Interviewer: The target is a Cof-type HAD-IIB family hydrolase from Bacillota.

Target sequence: MSEKILFTDMDGTLLTSRKTVSPALAGLISEMIAAGHHLVLSSGRTLPSILSSAKKAGLLYPDTLIIAVNGNLVYDCKNQKALLEKTVPVPICRGIIDLAHAYGLHIQSYDDSRVVCEKEGPELSFYQKSTGLSAVLTDDIMGYIGHSPHKLLAIDLKNKNRLLSLQKDILSLYGDTVTAIFSCDQYLEVFDKTAGKGNALRFVCDHLGIPVSDSVAAGDAENDISMLDSAGVAVAMANAPQEVKVHADFITRADNDHDGLGEAILRYFL

Starting nanobody sequence: DVQLQASGGGSVQAGGSLRLSCVASQNLSYFPKVGWYRQVPGSQRERVALILDDVTSYAGSVEGRFTISRDNAKNSIYLQMNNLKPEDSAVYYCRASDGDVYWGQGTQVTVSS

Designer: Every structure and effect here comes from comparing computed models of the complex, not from measurement.

Interviewer: Numbering sequentially along each chain, the nanobody's Lys33 in CDR1 forms a salt bridge with target Asp249 and hydrogen-bonds to the backbone of His247 and Ala248. True or false: K33W would boost predicted affinity.

Designer: False; predicted affinity goes down, and the complex has no reliable placement. Tryptophan loses the positive charge, and its bulky ring probably cannot stand in for lysine's slender reach.

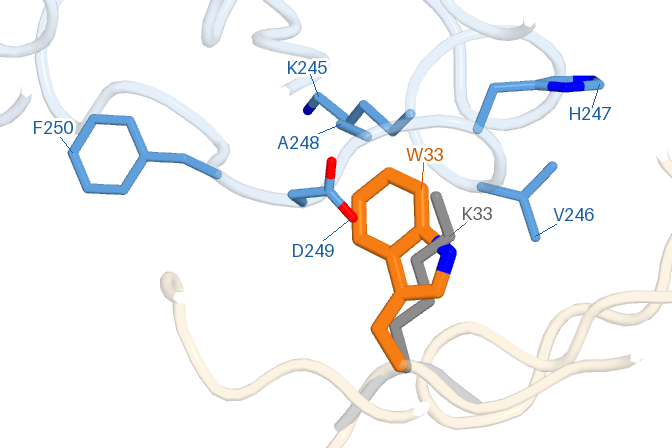
K33W laid onto the earlier pose near target His247, Ala248 and Asp249, with the old side chain gray, the new one orange and target residues blue. The close-ups each come from a single predicted structure, whose polar contacts are dashed; the text follows the consensus of the predictions, so the two can differ.

Interviewer: The binder's Leu50, in CDR2, rests against target His247. What does L50Q do to predicted affinity?

Designer: Lowers it, leaving the binding arrangement uncertain. Glutamine keeps much of leucine's bulk while adding a polar amide, which may find no partner here.

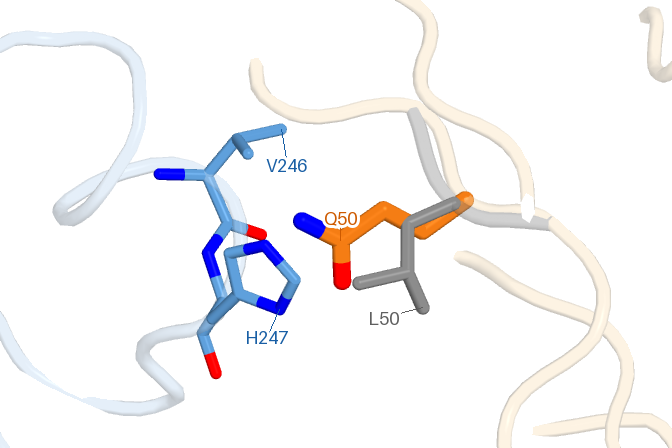
L50Q laid onto the earlier pose, beside target Val246 and His247.

Interviewer: The binder's Asp98, in CDR3, only grazes target Asp249 and Arg267. What's the predicted effect of D98N on binding?

Designer: Neutral. Asparagine brushes the same residues just as lightly, so this charge seems to matter little. The starting design remains the running best.

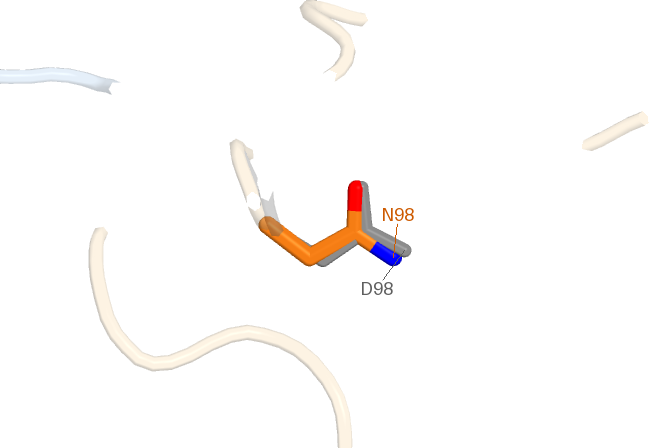
D98N, with no target residue close enough to be drawn.

Interviewer: Next door, the backbone of Gly99 hydrogen-bonds to target Tyr268 and to the backbone of Asp249. Is G99P predicted to improve binding, or is it a liability?

Designer: It's a predicted liability, and the model cannot settle on a pose. Proline has no backbone NH to donate and restricts how the loop bends, either of which could disrupt those bonds.

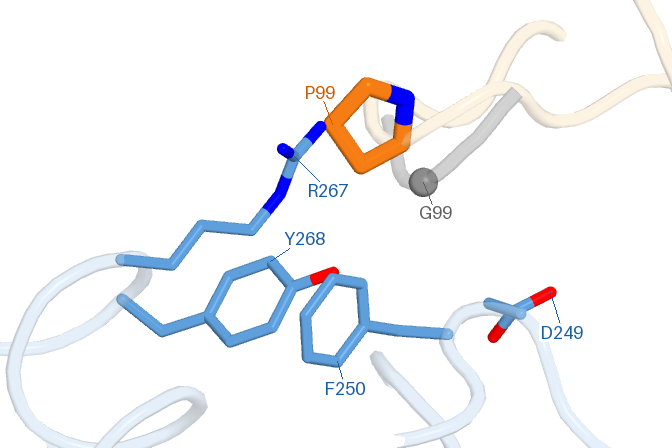
G99P laid onto the earlier pose, near target Asp249, Arg267 and Tyr268.

Interviewer: Back to the binder's Leu50, against target His247. True or false: L50G would boost predicted affinity.

Designer: True, predicted affinity goes up sharply, and this becomes the running best. Glycine makes no lasting contact with the target, so contacts don't explain the gain. Since glutamine fares worse than leucine, perhaps a sizeable side chain here gets in the way, and removing it lets neighboring residues sit better.

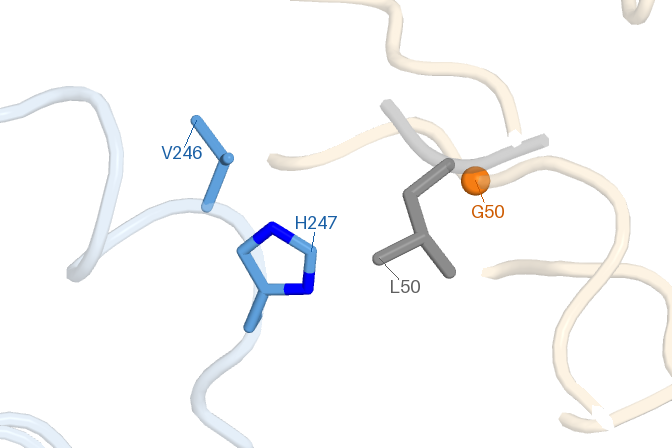
L50G, beside target Val246 and His247.

Interviewer: Now we build on L50G. Arg95 in CDR3 forms a salt bridge with target Asp249 and hydrogen-bonds to the backbone of Gly232. What does R95T do to predicted affinity?

Designer: Lowers it substantially. Threonine holds no steady contact with the target, presumably because it is short and uncharged. The binder's Gly99 regains a backbone hydrogen bond with Asp249 that the running best lacks, but that doesn't compensate.

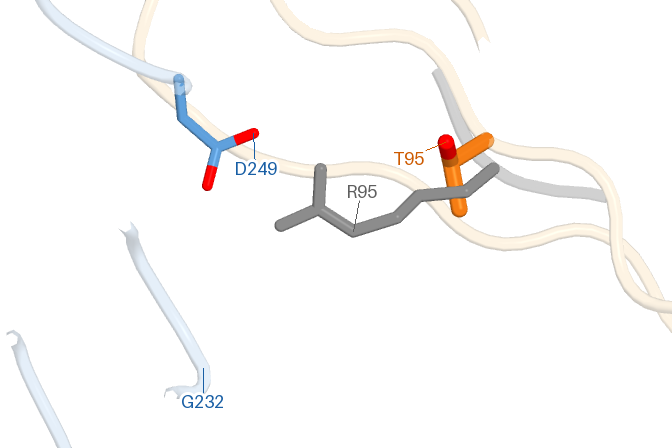
R95T, with target Gly232 and Asp249.

Interviewer: Asp100, also in CDR3, forms a salt bridge with target Arg267. What's the predicted effect of D100N?

Designer: Negative, strongly so, with no dependable pose. Asparagine keeps the shape but drops the charge, which suggests the ion pair matters. The same swap is tolerated at position 98, where there is no salt bridge to lose.

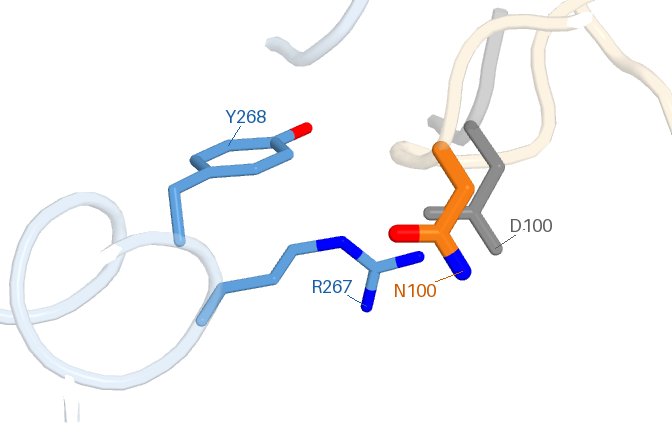
D100N, with target Arg267 and Tyr268.

Interviewer: Return to the binder's Arg95, which links target Gly232 and Asp249. Does R95S improve predicted binding, or is it a liability?

Designer: It's a major predicted liability, and the nanobody's position becomes unclear. Serine, like threonine, offers only a short hydroxyl side chain. Together they suggest this position needs arginine's reach, its charge, or both.

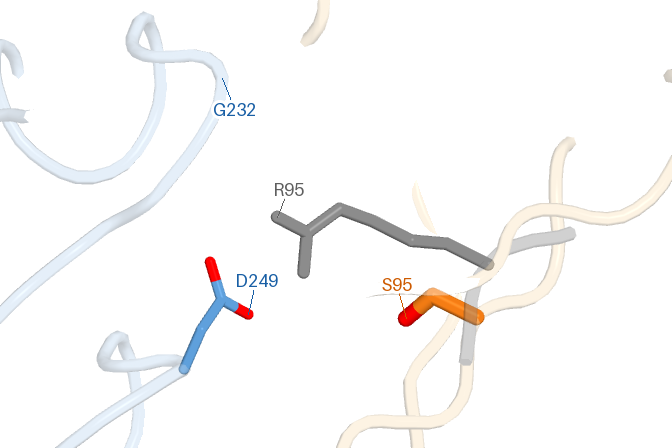
R95S, with target Gly232 and Asp249.

Interviewer: Ser97 in CDR3 sits against target Asp249 and hydrogen-bonds to it. True or false: S97A would boost predicted affinity.

Designer: False; predicted affinity falls steeply, and no convincing pose emerges. Alanine removes only the hydroxyl, so that group's bond to the carboxylate is probably important.

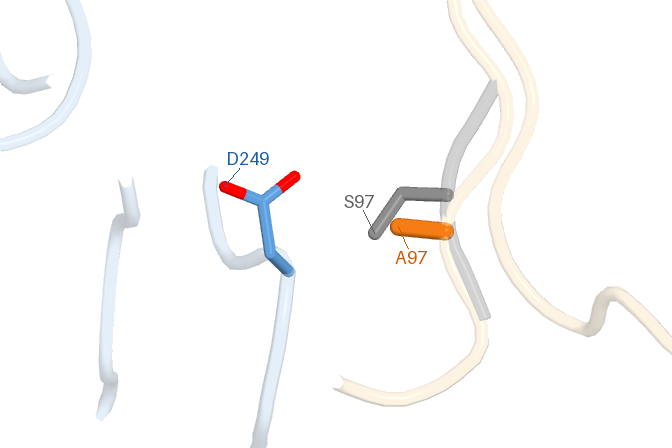
S97A, with target Asp249.

Interviewer: In the running best, the binder's Gly99 makes a backbone hydrogen bond to target Tyr268. What does G99A do to predicted affinity?

Designer: Lowers it greatly, again without a trustworthy pose. Alanine keeps the backbone NH, so losing that donor, as proline does, cannot be the whole story. The loop may need a bend, or a close approach, that only glycine allows.

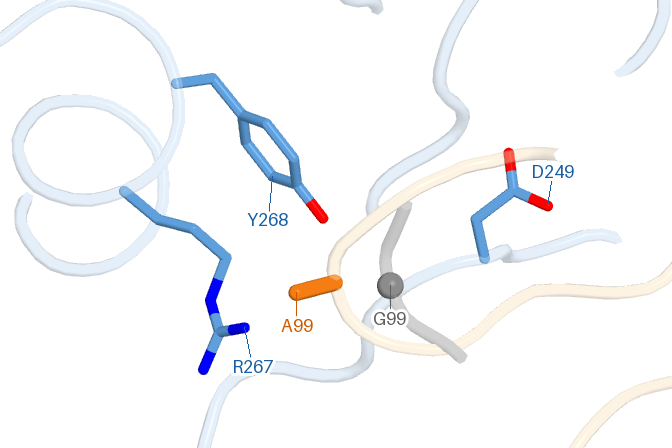
G99A, with target Asp249, Arg267 and Tyr268.

Interviewer: Take the binder's Ser97 again, hydrogen-bonded to target Asp249. What's the predicted effect of S97R?

Designer: Negative, by a wide margin, and the pose is unresolved. Arginine could pair with aspartate in principle, but it is probably too large here, and the binder's Lys33 and Arg95 already supply positive charge. With the alanine result, this points to a small hydrogen-bond donor.

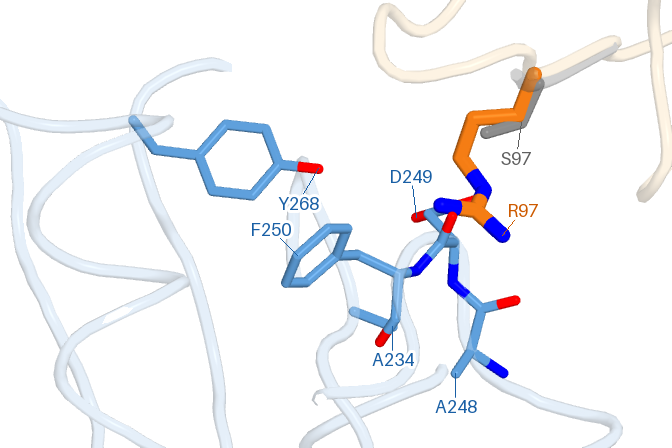
S97R laid onto the earlier pose, near target Ala248, Asp249, Phe250 and Tyr268.

Interviewer: Val101 in CDR3 leans on target Asp249. Is V101I predicted to improve binding, or is it a liability?

Designer: It's a large predicted liability. Isoleucine keeps that contact and also reaches target Val233. Elsewhere, the binder's framework Gln44 gains hydrogen bonds to target Asp206 and the backbone of Val212, while the binder's Val55 loses touch with target Val246. The extra methyl group may tilt the nanobody, though the contacts don't clearly account for such a drop.

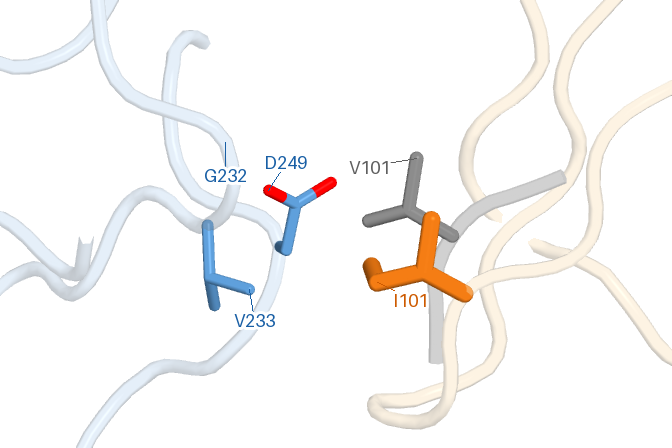
V101I, with target Gly232, Val233 and Asp249.

Interviewer: The running best still carries only L50G. Its Leu52, in CDR2, lies against target Val246. True or false: L52R would boost predicted affinity.

Designer: True, predicted affinity goes up, making L50G/L52R the running best. Arginine keeps the Val246 contact, extends to Ile251 and hydrogen-bonds to the backbone of Ala248. Its hydrocarbon stem likely does leucine's job while its tip adds a polar anchor.

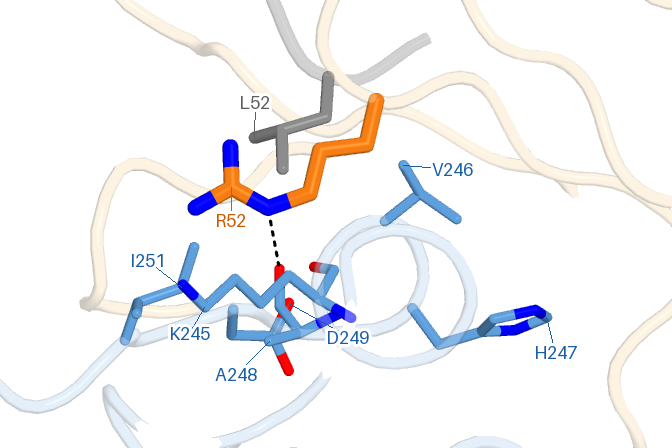
L52R, with target Val246, Ala248 and Ile251.

Interviewer: In that design, Val55 of CDR2 also touches target Val246. What does V55Y do to predicted affinity?

Designer: Raises it, so this mutation is kept too. Tyrosine contacts both Gln242 and Val246, and the binder's Ser57 now meets Val246 as well. The broad ring probably covers this target helix better than valine can.

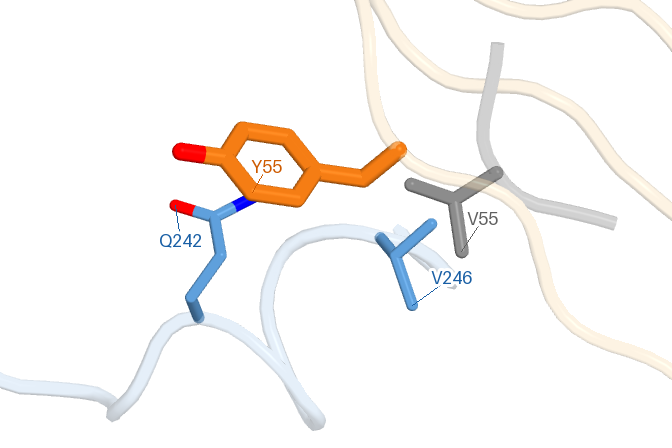
V55Y, with target Gln242 and Val246.

Interviewer: Which design is best overall?

Designer: L50G/L52R/V55Y, which has a confidently modelled interface and is predicted to bind far better than the start.

Final sequence: DVQLQASGGGSVQAGGSLRLSCVASQNLSYFPKVGWYRQVPGSQRERVAGIRDDYTSYAGSVEGRFTISRDNAKNSIYLQMNNLKPEDSAVYYCRASDGDVYWGQGTQVTVSS

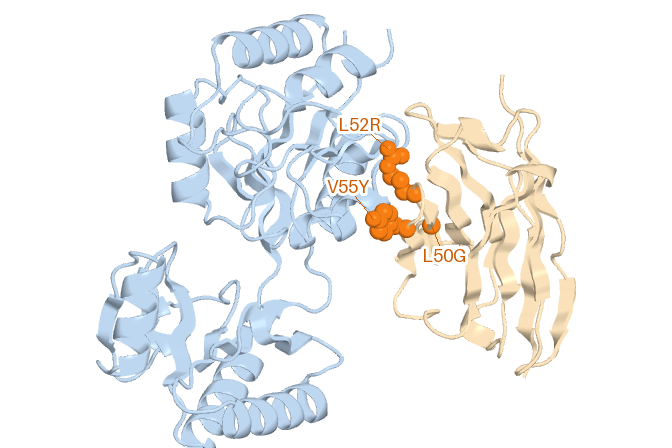
The whole final complex, with the target pale blue, the binder pale orange and side chains that differ from the start as orange spheres.

Interviewer: What does this target want from a binder?

Designer: The predictions favor a polar network around the target's loop residue Asp249: positive charges from the binder's Lys33 and Arg95, a small hydroxyl from Ser97, and backbone bonding from Gly99. They also favor a negative charge at binder position 100, facing target Arg267. Framework Tyr37 and Arg47 engage target Asp229, though neither is tested by mutation.

In CDR2, they favor glycine at 50, a long side chain with a hydrogen-bonding tip at 52, and an aromatic ring at 55, the latter two covering target Val246.

They disfavor removing the tested salt bridges, putting glutamine at 50, changing Ser97 to alanine or arginine, and adding bulk at 99 or 101. In CDR3, only position 98, which hardly meets the target, tolerates the change tried.